Biochemist: Which surface of the target does this binder cover? The target is bacterial phosphopantetheine adenylyltransferase: MRVALFPGSFDPFHNGHMEVVERGSRLFDKVVVAAMRNPQKASALFNLSERQELIEASVSHLDNVEIVALSTLVVNLAEEIGANVIIRGLRAVSDFENELQMAQMNRQLSGIDTIFIPTSSEYSFLASRLLREVASYGGNVSKMVPEPIANAILAKFRE

The starting design is a 64-residue minibinder: MAKIIKFRVVIAFPKGDELGKKFVKALKQLAEESSKGELSAESREEEKGDEVYVIFDIKRKISS

Predicted complex (target, then binder):
């Protein structure tokens, strides 16, 4: 059984992340989306529980996707759940150095490989920090995130 | 003797996808432009169904 682990903060989960999950669900028997505990919790748009619920709602159409919390090293979680690989989205060439460093670190710690899944150019500009900033100024990000998350963002900044 | 760290990364994309080819080219270029020789990469390509997997075997030298 091939199990892929997709770690990230996902605050918010956006269409670039969705593309990675959808591609992963076709390539592997199971995809585990690991929502990371945010060490800067005062600046988080959604707390960990909210992010898990929103991701679950967003991927409910996929039978082989599971959401868990990540509060330890990603390689420790991978060992615990029997994940064979880490999958990461690849949105921009400028991110390669950081992604390679992480892949190297994870390989050194546990021997696990990383598979990069390029995200379409339509979503290459998406960053959760930018989405949070745009939404906080009243910008409409509904076409950049799954519908459950778009609704949650609107509720967060309504009023 | 310099310490060399070896690891593997894979770029997976649909057959014929220009975006995937762009990232493959970018990783090769990054390795070639490592002026200190700190990064080198060998690659091979595998196809499985409608997906292309480009496997990079990467060596990173520990710098001073």
């Amino acid at each position: 059984m091939r199990v892929a682990l997709f770690p990230g903060s996902f605050d918010p989960f956006h269409n670039g992340h969705m593309e990675v999950v959808e591609r992963g669900s076709r390539l592997f028997d199971k995809v585990v989306v690991a929502a990371m505990r945010n060490p800067q919790k005062a600046s988080a748009l959604f707390n960990l529980s909210e992010r898990q619920e929103l991701i679950e709602a967003s991927v409910s159409h996929l039978d082989n996707v599971e959401i868990v919390a990540l509060s330890t090293l990603v390689v420790n979680l991978a060992e615990e759940i029997g994940a064979n690989v880490i999958i990461r989205g690849l949105r921009a060439v400028s991110d390669f150095e950081n992604e390679l460093q992480m892949a190297q670190m994870n390989r050194q710690l546990s021997g696990i490989d990383t598979i990069f899944i390029p995200t379409s150019s339509e979503y290459s500009f998406l960053a959760s920090r930018l989405l949070r900033e745009v939404a906080s100024y009243g910008g409409n990000v509904s076409k950049m995130v799954p519908e459950p998350i778009a609704n949650a963002i609107l509720a967060k900044f309504r009023e | 003797m310099a310490k060399i760290i070896k690891f593997r990364v894979v770029i997976a994309f649909p057959k014929g996808d220009e975006l995937g080819k762009k990232f493959v080219k970018a990783l090769k270029q990054l390795a070639e432009e490592s002026s200190k020789g700190e990064l080198s990469a060998e690659s091979r390509e595998e196809e499985k169904g409608d997906e292309v997997y480009v496997i990079f075997d990467i060596k990173r030298k520990i710098s001073s």

Structural biologist: It covers an exposed strand and the neighbouring helices and loops. The binder's first strand pairs with that target strand, and its first helix lies alongside. All structures and outcomes here come from computation, not from measurement. Each candidate is compared with the working design, the best so far.

Biochemist: Would R8P leave the binder binding any differently from the starting design?

Structural biologist: Yes, more weakly, by prediction. R8, in the first strand, rests against target D113, whereas proline meets target R107. Backbone hydrogen bonds from binder V10 to target T114 and binder A12 to target R23 disappear. Proline probably distorts the pairing strand.

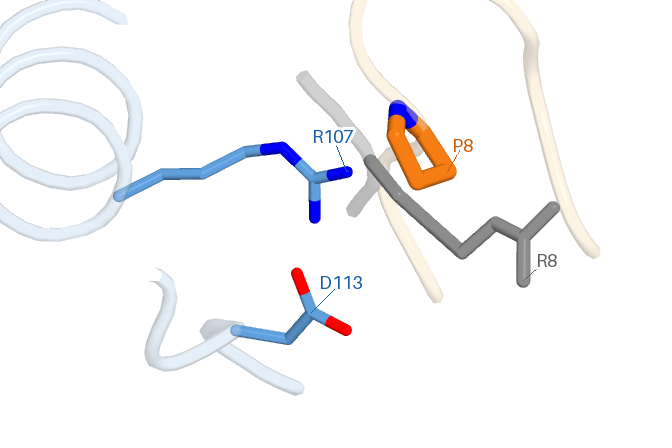
R8P, with the old side chain in gray, the new one in orange, and target R107 and D113 in blue. The close-ups each come from a single predicted structure, whose polar contacts are dashed; the discussion ignores those that don't recur across predictions.

Biochemist: Weaker or stronger: the binder with F7Y and F23L?

Structural biologist: Far weaker, as modelled, with no reliable placement. Binder F7 normally lies against target Q104 and R107, and helix residue F23 sits among target L90 to V93, F96 and P118. This pair alone cannot apportion blame.

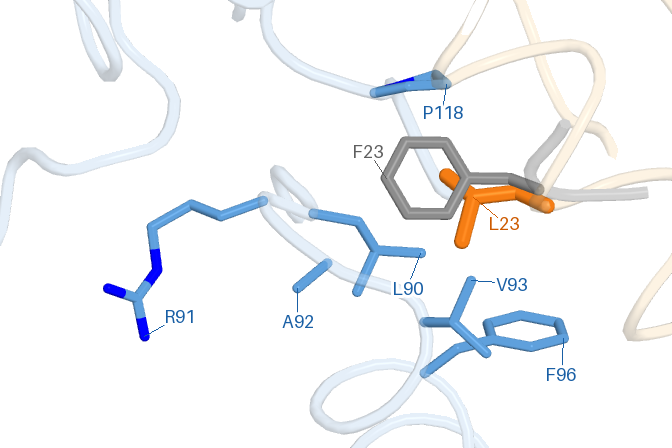
F23L beside target L90 to V93, F96 and P118.

Biochemist: Would F23L alone bind weaker than the working design, or stronger?

Structural biologist: Weaker, the prediction says. Leucine keeps only target L90 and P118, and the binder shifts. It seems too small to replace the ring.

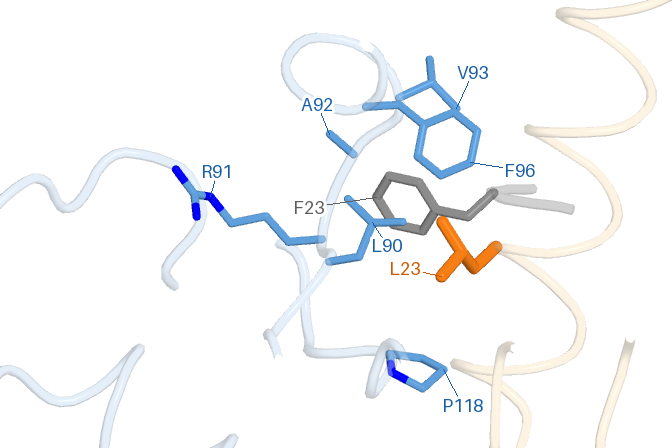
F23L with target L90, V93, F96 and P118.

Biochemist: How does F7K compare with the working design in affinity?

Structural biologist: It is predicted to fall far short, with no dependable bound arrangement. Swapping the ring for a positive charge beside target R107 plausibly costs packing and adds repulsion.

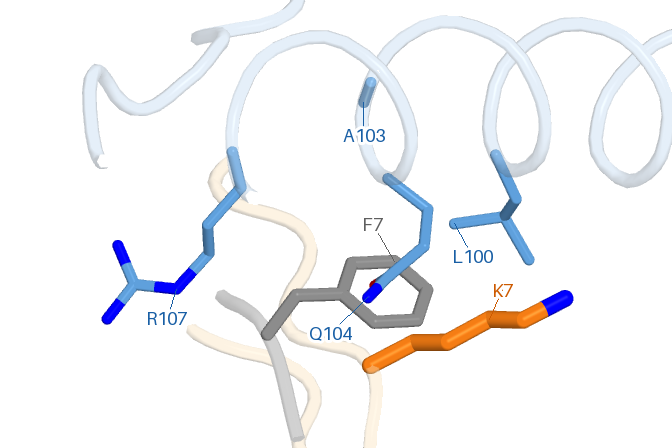
F7K near target L100, A103, Q104 and R107.

Biochemist: Better, worse or a tie for F13M with E51T?

Structural biologist: Worse, as computed. Methionine gives up F13's contact with target P118 and only grazes target R23. In the third strand, threonine still touches target L27 but loses E51's salt bridge to target R23. Either loss could matter.

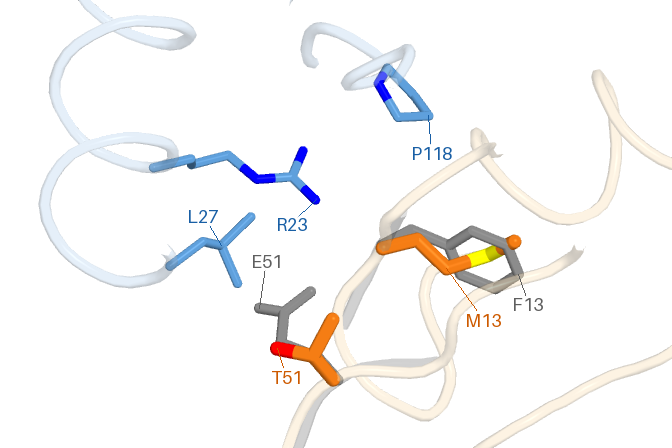
F13M and E51T with target R23, L27 and P118.

Biochemist: Would F23W with L27D alter binding?

Structural biologist: Yes, it is expected to weaken. Tryptophan keeps much of the old packing and hydrogen-bonds to target E99. Binder L27, in the helix, touches target F96 and L100; aspartate loses the latter and, despite a hydrogen bond to target S94, brings negative charge near E99. That may be costly, though the changes aren't separated.

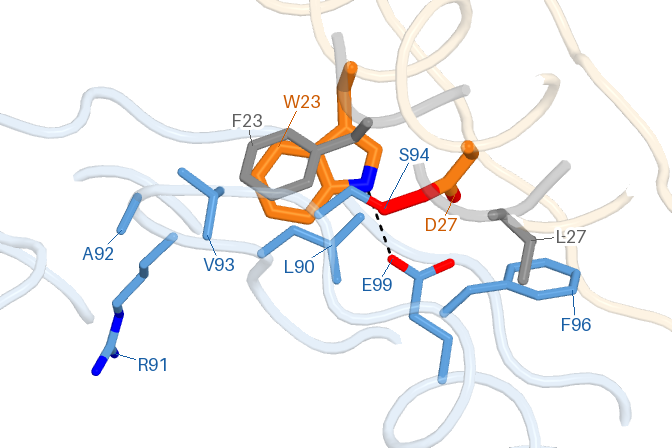
F23W and L27D among target L90 to S94, F96 and E99.

Biochemist: Weaker or stronger with L19F and R60S?

Structural biologist: Much weaker in the prediction, which finds no convincing complex. Binder helix residue L19 ordinarily fits against target P118, T119 and S120, while third-strand R60 hydrogen-bonds to target Q104. The ring might crowd that loop, or serine might be too short to reach.

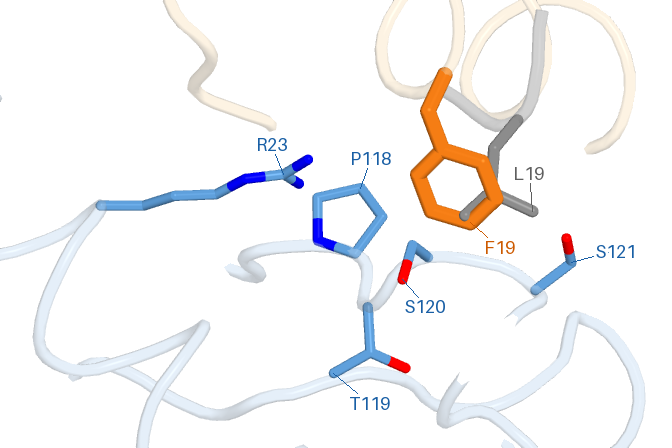
L19F beside target R23 and P118 to S121.

Biochemist: Would the I11K candidate bind more weakly or more strongly?

Structural biologist: Far more weakly, the model suggests, and its position is uncertain. First-strand I11 lies against target F116 and P118, a nonpolar patch where a charge is probably hard to bury.

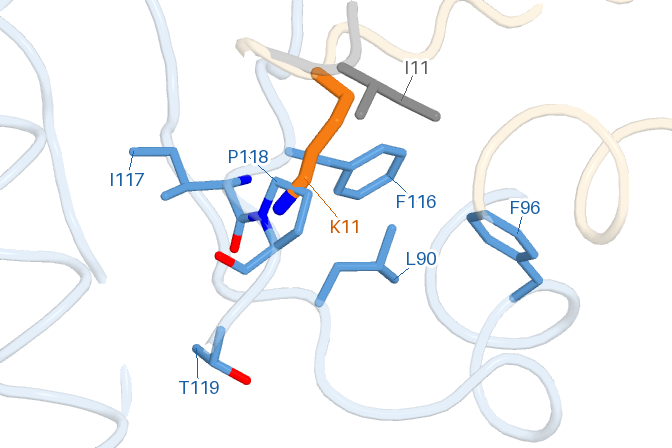
I11K laid onto the earlier design's pose, near target L90, F96, F116 and P118.

Biochemist: How does F7L with L19R compare?

Structural biologist: Its predicted binding falls well short, without a trustworthy placement. It removes the ring beside target Q104 and R107 and puts a charge where leucine meets target P118. Either could be responsible.

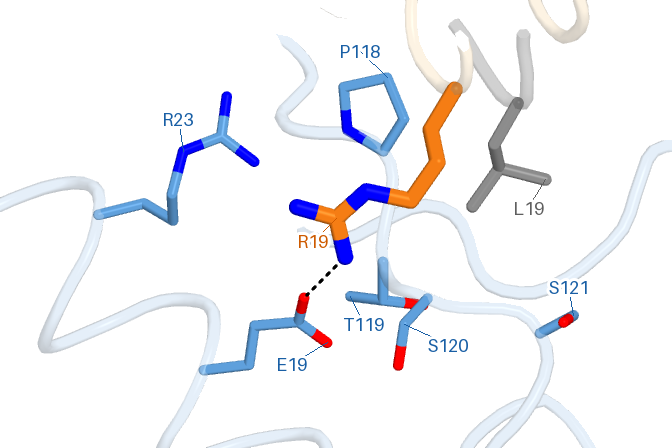
L19R near target E19, R23 and P118 to S121.

Biochemist: Would you call I5S better, worse or tied?

Structural biologist: Far worse, by prediction, with no settled binding mode. I5, early in the first strand, leans on target Q104 and Q108. Even polar residues offer packing surface, which serine is probably too small to cover.

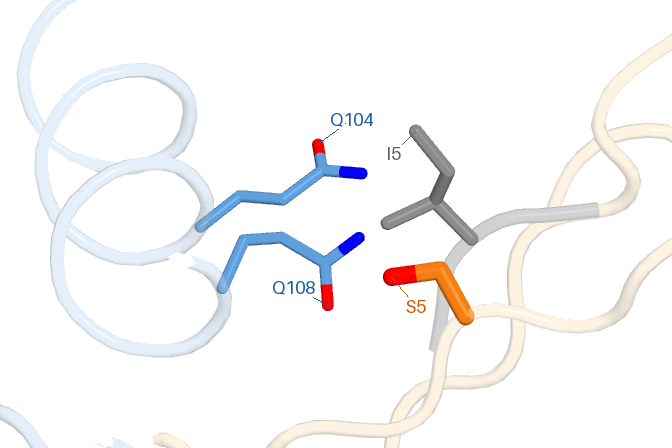
I5S beside target Q104 and Q108.

Biochemist: Would F7Y with R8M bind any differently?

Structural biologist: Yes, more weakly, as modelled. Tyrosine still meets target Q104 and R107, and methionine target D113, so local contacts don't explain it. Elsewhere, binder I11 loses target F116, binder F23 loses target F96, and binder A12 loses its hydrogen bond to target R23.

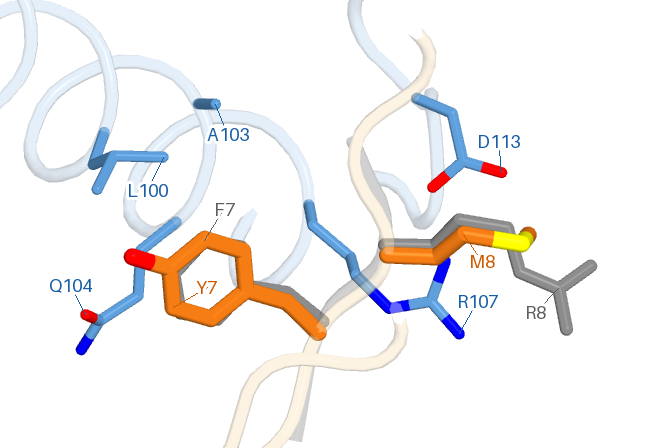
F7Y and R8M with target Q104, R107 and D113.

Biochemist: Weaker or stronger: F23M with E51Y?

Structural biologist: Weaker, by calculation. Methionine retains target L90, F96 and P118 but lets go of R91 to V93. Tyrosine touches target L27 but cannot form the salt bridge to target R23. A new bridge there from binder D17 apparently doesn't compensate.

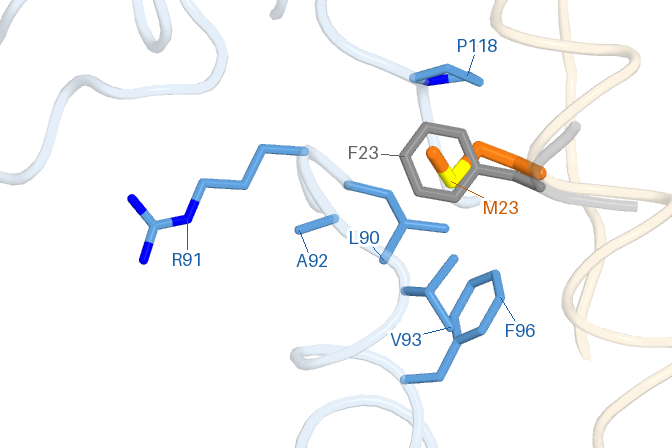
F23M among target L90 to V93, F96 and P118.

Biochemist: Would the binder with L27A hold on more weakly or more strongly?

Structural biologist: Much more weakly, according to the prediction, which cannot place it reliably. Alanine presumably leaves a gap where leucine covers hydrophobic target F96 and L100.

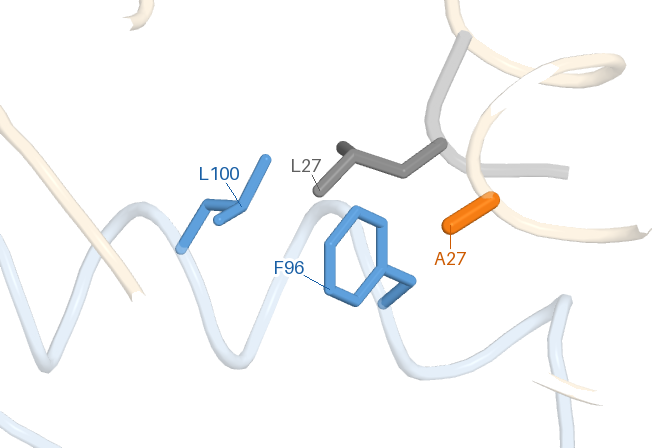
L27A beside target F96 and L100.

Biochemist: How does F7I compare in affinity?

Structural biologist: It is expected to fall far below the working design, and no clear docking emerges. Isoleucine is hydrophobic too, so the flat ring's shape probably matters against target Q104 and R107.

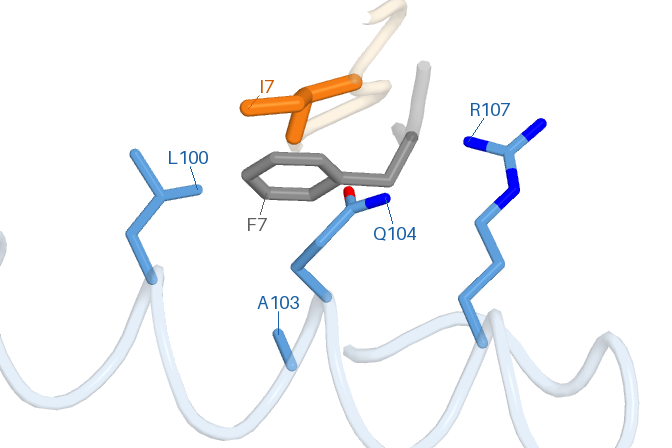
F7I near target L100, A103, Q104 and R107.

Biochemist: Better, worse or a tie for L30H?

Structural biologist: Better, as predicted, and it becomes the working design. In the binder's helix, leucine simply touches target E97. Histidine keeps that contact, hydrogen-bonds to E97 and reaches target F96, so a polar ring seems to suit this mixed surface. Binder F7 also gains target L100 and binder I11 gains target L90, though binder F23 loses target V93.

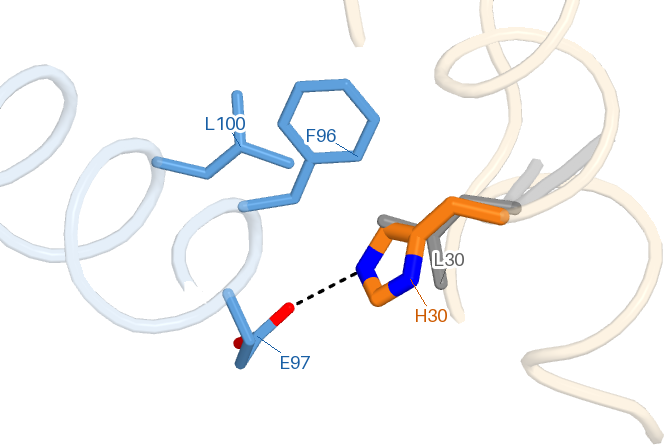
L30H with target F96, E97 and L100.

Biochemist: Would adding V10T and A12V make any difference to binding?

Structural biologist: Yes, it is predicted to strengthen, and both are carried forward with L30H. These first-strand positions keep their backbone hydrogen bonds. Threonine gives up packing against target I115, while the new valine reaches both I115 and target L27. Binder F7 adds target A103, and binder F23 regains target V93. The larger side chain at 12 may help, but neither change is tested alone.

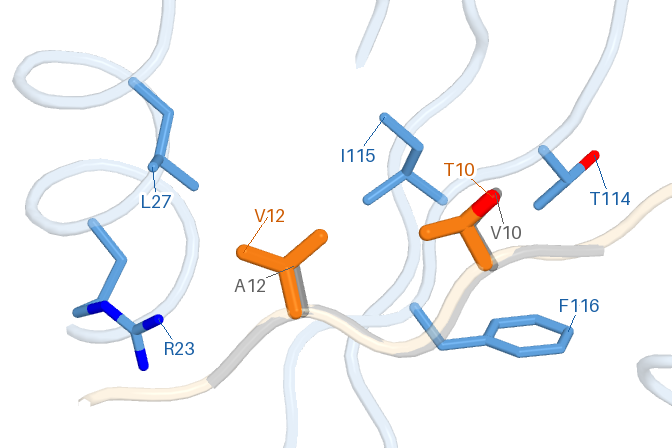
V10T and A12V with target R23, L27 and T114 to F116.

Biochemist: Weaker or stronger with F7I and I11Y?

Structural biologist: Far weaker, as computed, with no credible bound position. In the working design, F7 contacts target L100, A103, Q104 and R107, and I11 contacts target L90, F116 and P118. F7I is damaging alone in the starting design and may suffice here; tyrosine's effect is unresolved.

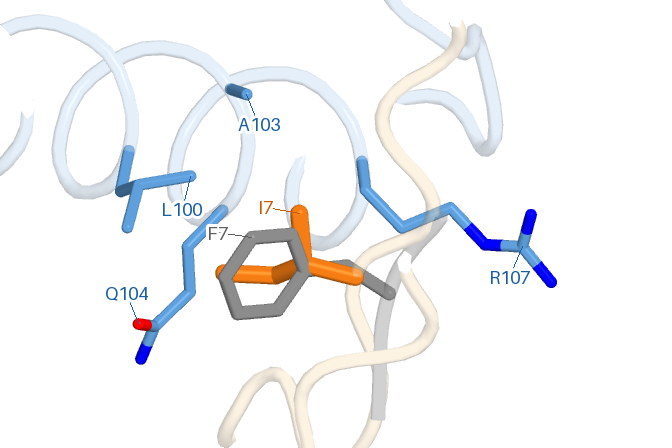
F7I laid onto the earlier design's pose, near target L100, A103, Q104 and R107.

Biochemist: Which design comes out best overall?

Structural biologist: The one carrying V10T, A12V and L30H, predicted to be far better than the start: MAKIIKFRVTIVFPKGDELGKKFVKALKQHAEESSKGELSAESREEEKGDEVYVIFDIKRKISS

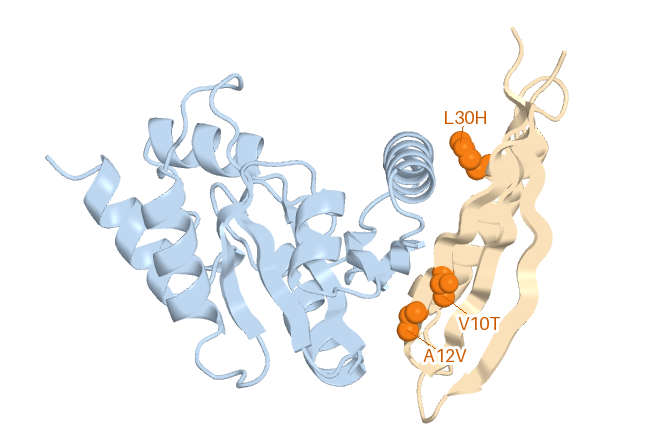
The whole final complex, with the target pale blue, the binder pale orange and the changed side chains as orange spheres.

Biochemist: What does this target want from a binder?

Structural biologist: The predictions favor a regular strand whose positions 10 and 12 pair with the backbone of target T114 and F116, with threonine and valine as the preferred combination tried. Around it they favor binder I5 and F7 against the target helix bearing Q104, I11 against target F116 and P118, and F23 and L27 around target F96. At the margins, they favor histidine at 30 beside target E97. Binder L19, E51 and R60 seem worth keeping, though they are changed only in pairs.

They argue against proline at binder position 8, lysine at 7 or 11, small side chains at 5 or 27, and aliphatic replacements for the rings at 7 and 23.